Editing a nanobody against an LprI-like domain from Pandoraea

The target was the lysozyme inhibitor LprI-like N-terminal domain-containing protein of Pandoraea: MIGAAAHAAPSAASASACNDPQDQATMNKCAMDAYKASDKKLNDAFQALNKKLSPEGKAALQKSQRAWIAWRDAQCTFETMGSDGGSIHPLVITTCFDELTKAQTKRLDRMNNCEEGDLSCTRP

The starting binder was a nanobody (VHH): QVQLVESGGGLVQVGGSLRLSCVVSGSVPSISMMGWYRQAPGKRREMVADIIFEGVAEYAGSVKGRFTISRDNAKKTSYLQMNNVKPEDTGVYYCRLQSFGDYWGQGTQVTVSS

Residues are numbered sequentially along each chain, not by an antibody scheme. All structures and outcomes here are computed predictions, untested by experiment.

The site lay on the target's helices. From the binder's CDR1, P29 rested on target M32, Y35 and K36, while S30 and S32 hydrogen-bonded to target D39 and R72, respectively. In CDR2, I52, F53 and V56 gathered around target F46, and D50 and E58 formed salt bridges with target R66. In CDR3, F100 covered a largely hydrophobic target patch of M32, Y35, I93, T94 and F97. Each mutant was made from the best design so far, called the working design, and compared with it.

1. The P29->H, I52->R mutant was predicted to perform far worse against the target than the working design. It could not be placed reliably. Binder I52 had lain against target F46, Q65, R66 and I69, so arginine plausibly brought a positive charge too near R66, although replacing P29 may also have hurt.

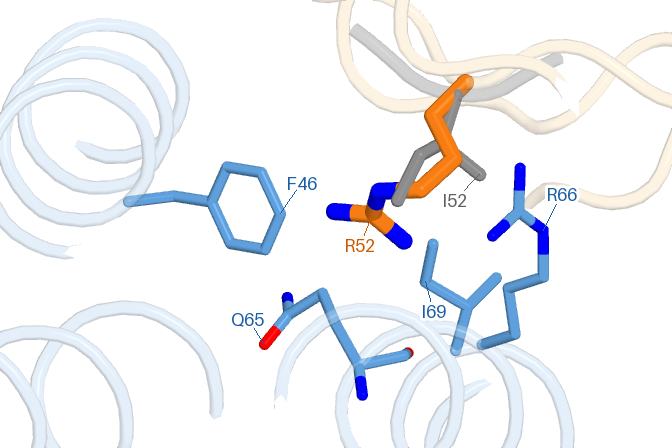
I52->R laid onto the earlier pose beside target F46, Q65, R66 and I69, with the old side chain gray, the new one orange and target residues blue. The close-ups each come from a single predicted structure, whose polar contacts are dashed; a bond that most other predictions lack is treated as absent in the text.

2. Relative to the working design, I52->T with F53->N weakened the predicted association. Binder T52 only grazed target Q62 and R66. Binder N53 hydrogen-bonded to target N43, but both positions lost hold of target F46, as did binder V56. New CDR1 contacts apparently could not make up for the lost nonpolar surface.

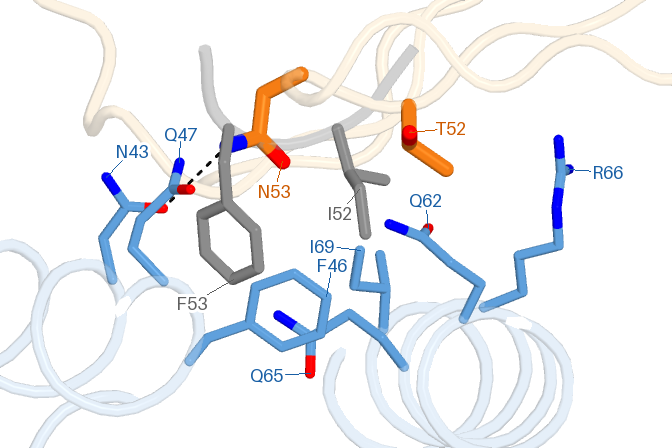
I52->T and F53->N with target N43, F46, Q62 and R66.

3. S32->R with V56->I was predicted to weaken binding greatly. No dependable binding arrangement emerged. Binder S32 had hydrogen-bonded to target R72, where an arginine would add bulk and like charge. The larger I56 may also have crowded target F46 and Q62.

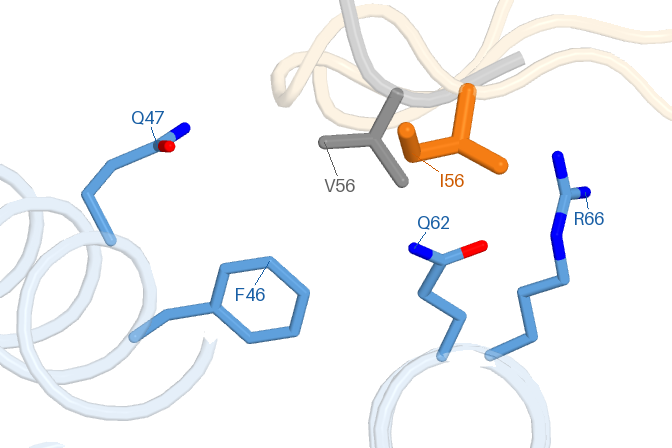
V56->I with target F46, Q47, Q62 and R66.

4. With F100->Y and G101->H in place, the binder was expected to bind about as before. Binder Y100 kept target I93 and F97 but lost M32, Y35 and T94, and H101 found no stable partner. An aromatic ring covering part of the patch seemed sufficient. The working design was retained.

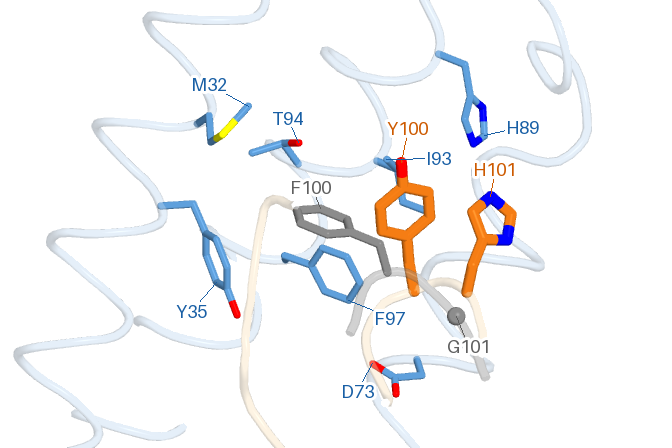
F100->Y and G101->H with target M32, Y35, D73, I93 and F97.

5. Predicted affinity following I52->Y and F100->H turned out far lower. The complex could not be modelled with confidence. Tyrosine may have been too bulky for the space by target R66 and I69, and histidine too polar for the patch around target I93 and F97.

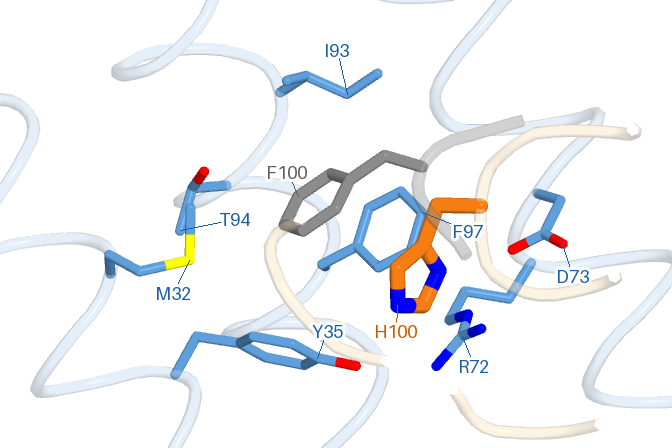
F100->H laid onto the earlier pose beside target M32, Y35, I93 and F97.

6. The F53->L, E54->N mutant was predicted to perform worse than the working design. Its placement was uncertain. Binder F53 had met target N43, F46 and Q65, while E54 had only brushed target Q47, so losing the flat ring was the likelier cause.

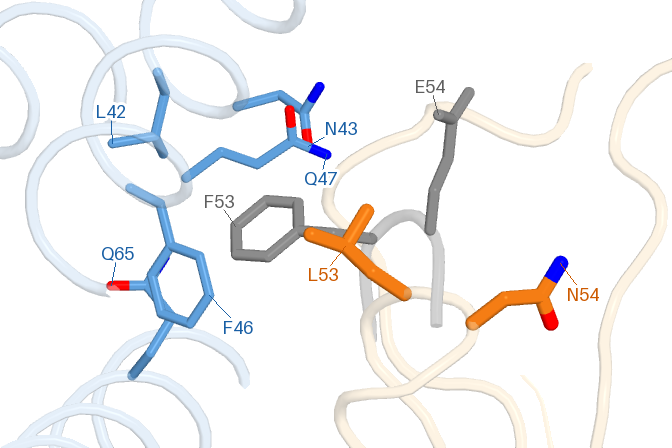
F53->L and E54->N with target N43, F46, Q47 and Q65.

7. E58->I with F100->Y weakened the modelled association. Binder I58 leaned on target Q62 and R66 but could form no salt bridge, while Y100 hydrogen-bonded to target T94. Because tyrosine had been tolerated in mutant 4, the missing charge was the likelier fault, even though binder Y37 gained a hydrogen bond to R66.

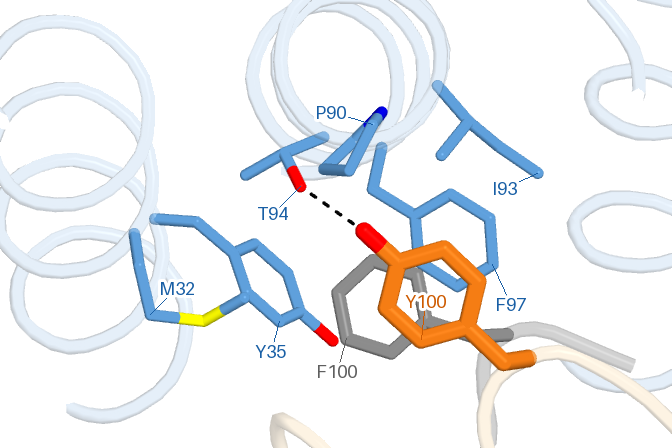
F100->Y with target M32, I93, T94 and F97.

8. F53->Y with V56->E was predicted to leave binding about unchanged. Binder Y53 preserved the ring's contacts and added a hydrogen bond to target Q65. Binder E56 gave up valine's contact with target F46 and its backbone hydrogen bond to target R66. Gain and loss may have cancelled, and neither edit was kept.

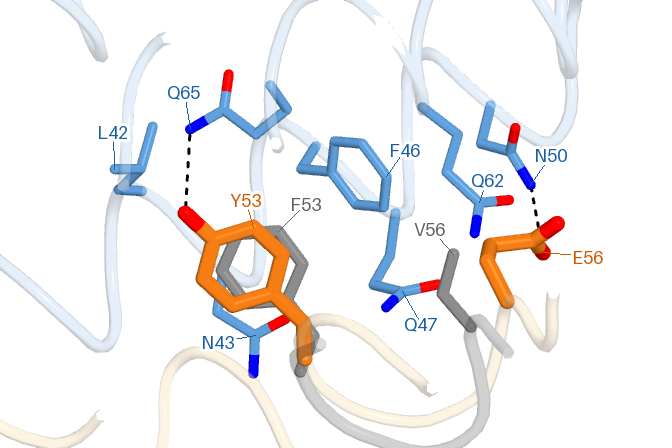
F53->Y and V56->E with target F46, N50, Q62 and Q65.

9. Once F53->H and A57->T were introduced, the binder was expected to bind far more tightly. Binder H53 still lay against target N43, F46 and Q65, and now hydrogen-bonded to both N43 and Q65. CDR1 also gained contacts with target M32, D39 and N43. Binder T57, like the alanine, hardly reached the target. A ring with polar nitrogens, suited to an aromatic residue flanked by amides, probably explained the gain, though it was not tested alone. This mutant became the working design.

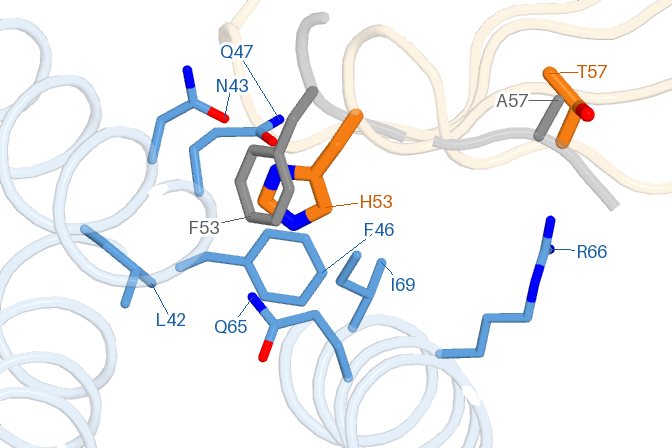
F53->H and A57->T with target N43, F46, Q65 and R66.

10. Predicted affinity following S30->T and H53->L turned out lower. Binder L53 touched target N43, F46 and Q47 but could not make histidine's hydrogen bonds. Binder T30 traded hydrogen bonding to target D39 for a bond to target Y35. The binder shifted, and its I31 lost a backbone bond to D39, so either edit could have contributed.

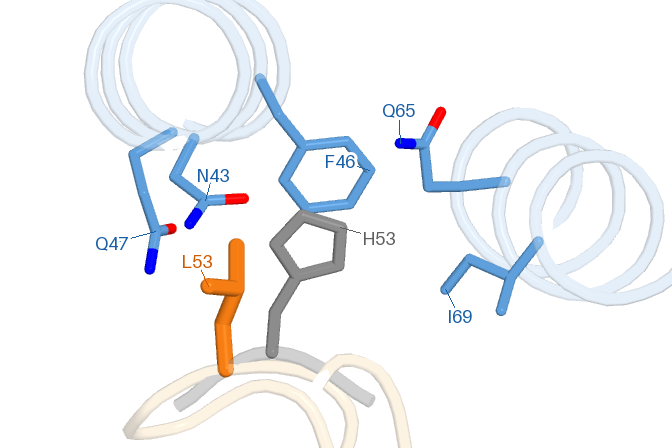
H53->L with target N43, F46, Q47 and Q65.

11. The H53->G, E58->D mutant was predicted to perform far worse than the working design. It yielded no trustworthy complex. Glycine removed the ring and its hydrogen bonds to target N43 and Q65. Aspartate kept the negative charge but may have been too short to pair well with target R66.

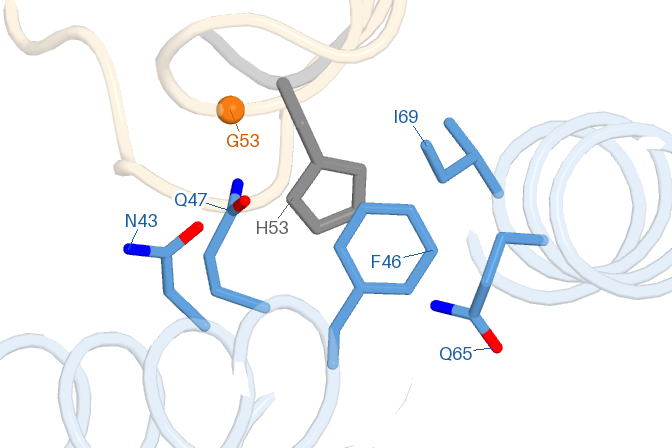
H53->G with target N43, F46 and Q65.

12. I52->S with E54->S greatly weakened the predicted association. The binder's position was left unresolved. Serine was probably too small to replace I52 against target Q65, R66 and I69. Binder E54 had bonded to target Q47 through backbone, making that side chain the less likely cause.

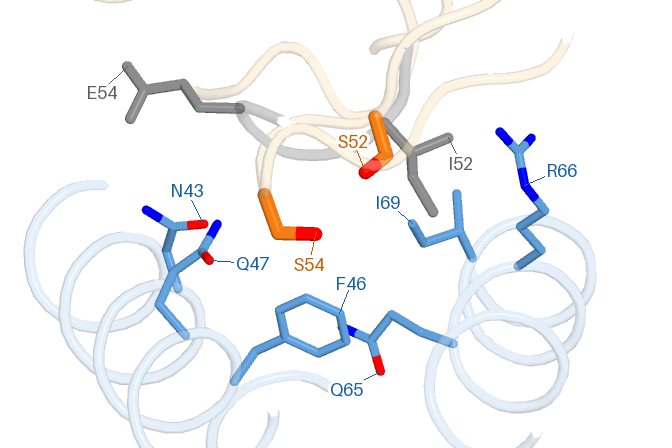
I52->S and E54->S laid onto the earlier pose beside target Q47, Q65, R66 and I69.

13. D50->Q with I52->E was predicted to weaken binding severely. Again no reliable placement was found. Glutamine lacked the charge for binder D50's salt bridge with target R66. Glutamate supplied a charge nearby, but presumably suited the nonpolar surface of target I69 poorly.

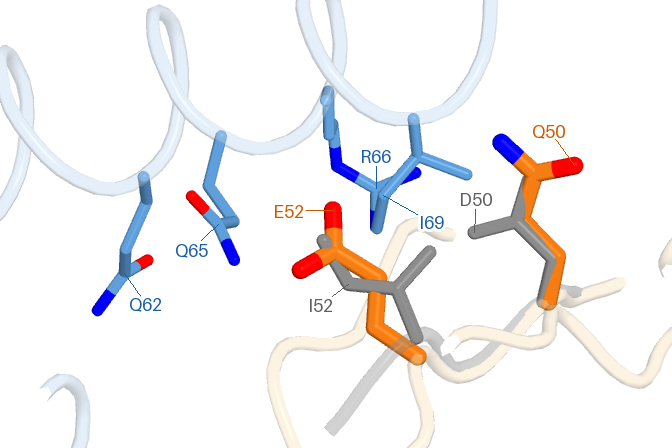
D50->Q and I52->E laid onto the earlier pose beside target Q65, R66 and I69.

14. With S30->I and T57->S in place, the binder was expected to bind more tightly. Binder I30 gave up serine's side-chain hydrogen bond to target D39, kept the backbone one, and settled against target D39, K40 and N43. Even polar residues have carbon stems that isoleucine can cover. Binder S57 remained marginal, so the added packing was the likelier benefit. Both edits entered the working design.

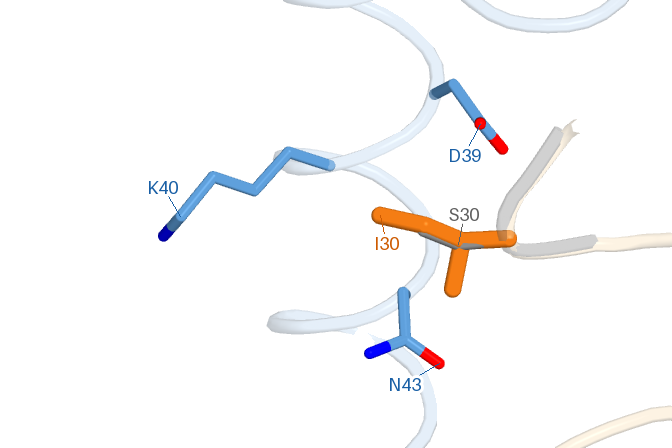
S30->I with target D39, K40 and N43.

15. Predicted affinity following S27->G and S57->D turned out far lower. Binder G27 lost serine's contact with target M32, and D57 only skimmed target Q62 and R66. The binder shifted, costing I30 its contact with target K40 and its backbone bond to target D39. The contacts did not reveal which edit caused the shift.

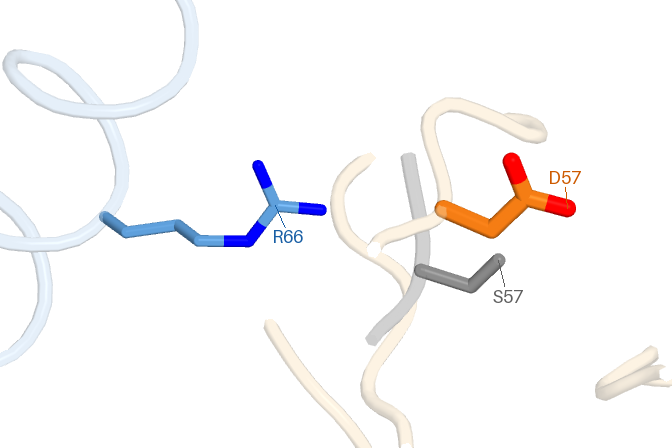
S57->D with target R66.

16. The I30->S, H53->F mutant was predicted to perform far worse than the working design. Both edits restored starting residues. Binder S30 scarcely reached target D39, and F53 touched target N43, F46 and Q47 without histidine's hydrogen bonds. Binder I31 also lost its backbone bond to D39. This supported the value of I30 and H53 together without separating them.

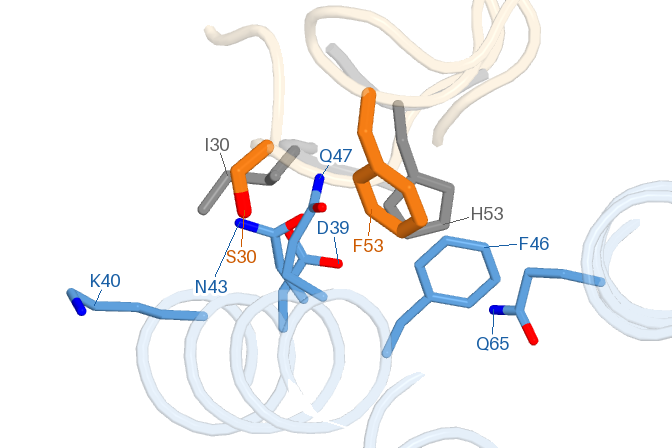
I30->S and H53->F with target D39, K40, N43, F46 and Q65.

17. V56->I with E58->R greatly weakened the modelled association. Binder I56 still met target F46, though it lost Q62. Binder R58 replaced a salt bridge with a like charge close to target R66, and repulsion was the likely problem. Isoleucine could not be cleared, however, since it had also appeared in mutant 3.

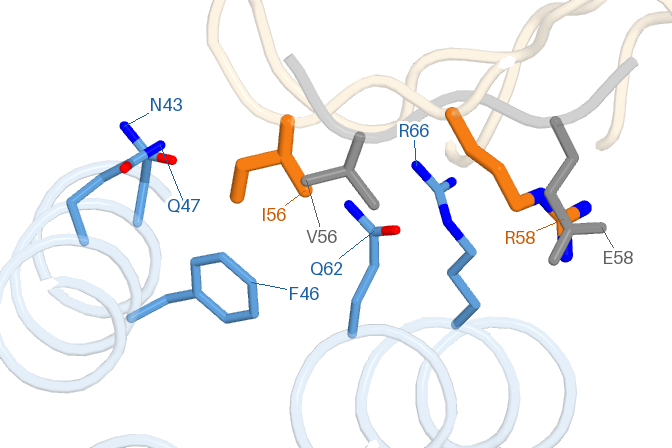
V56->I and E58->R with target F46, Q62 and R66.

18. I31->Y with I52->M was predicted to weaken binding sharply. No convincing complex was obtained. Binder I31 had nestled against target L42, N43 and I69, with backbone bonds to target D39 and R72, and tyrosine may have disrupted that fit. Methionine kept position 52 nonpolar but lacked isoleucine's compact, branched shape.

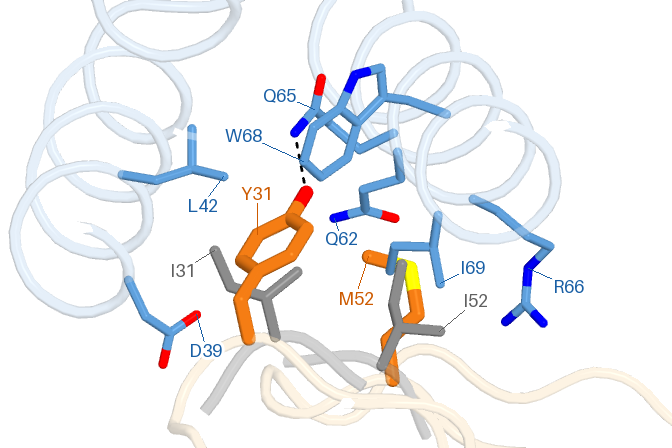
I31->Y and I52->M with target D39, L42, R66 and I69.

The best design overall was mutant 14, which differed from the start by S30->I, F53->H and A57->S. It had a confidently modelled interface and was predicted to bind far better than the start.

Its sequence was: QVQLVESGGGLVQVGGSLRLSCVVSGSVPIISMMGWYRQAPGKRREMVADIIHEGVSEYAGSVKGRFTISRDNAKKTSYLQMNNVKPEDTGVYYCRLQSFGDYWGQGTQVTVSS

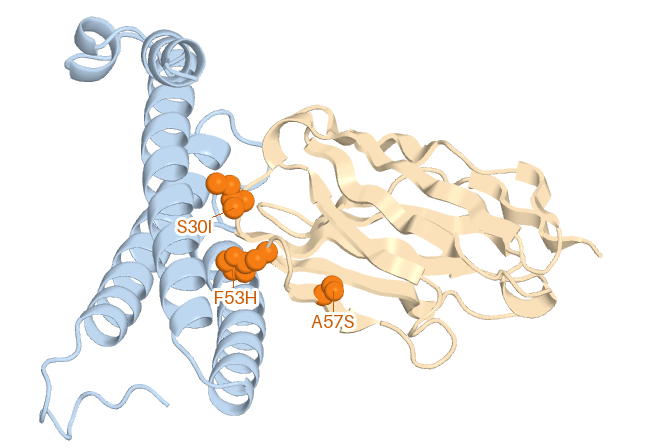
The final complex, with the target pale blue, the binder pale orange and the side chains that differ from the start as orange spheres.

Because edits came in pairs, the preferences at single positions remained inferences. In CDR1, the predictions favored isoleucine at binder position 30 against target D39, K40 and N43, with I31 beside it and the backbone bonds to D39 intact. In CDR2, they favored histidine at 53, which both covered target F46 and bonded to N43 and Q65, along with compact nonpolar I52 and V56 and acidic D50 and E58 facing target R66. In CDR3, they favored phenylalanine, or possibly tyrosine, at 100 against target I93 and F97. They argued against replacing I52, whose every tested substitution came in a poorer mutant, against losing the ring at 53, and against removing the acids near target R66 or adding positive charge there.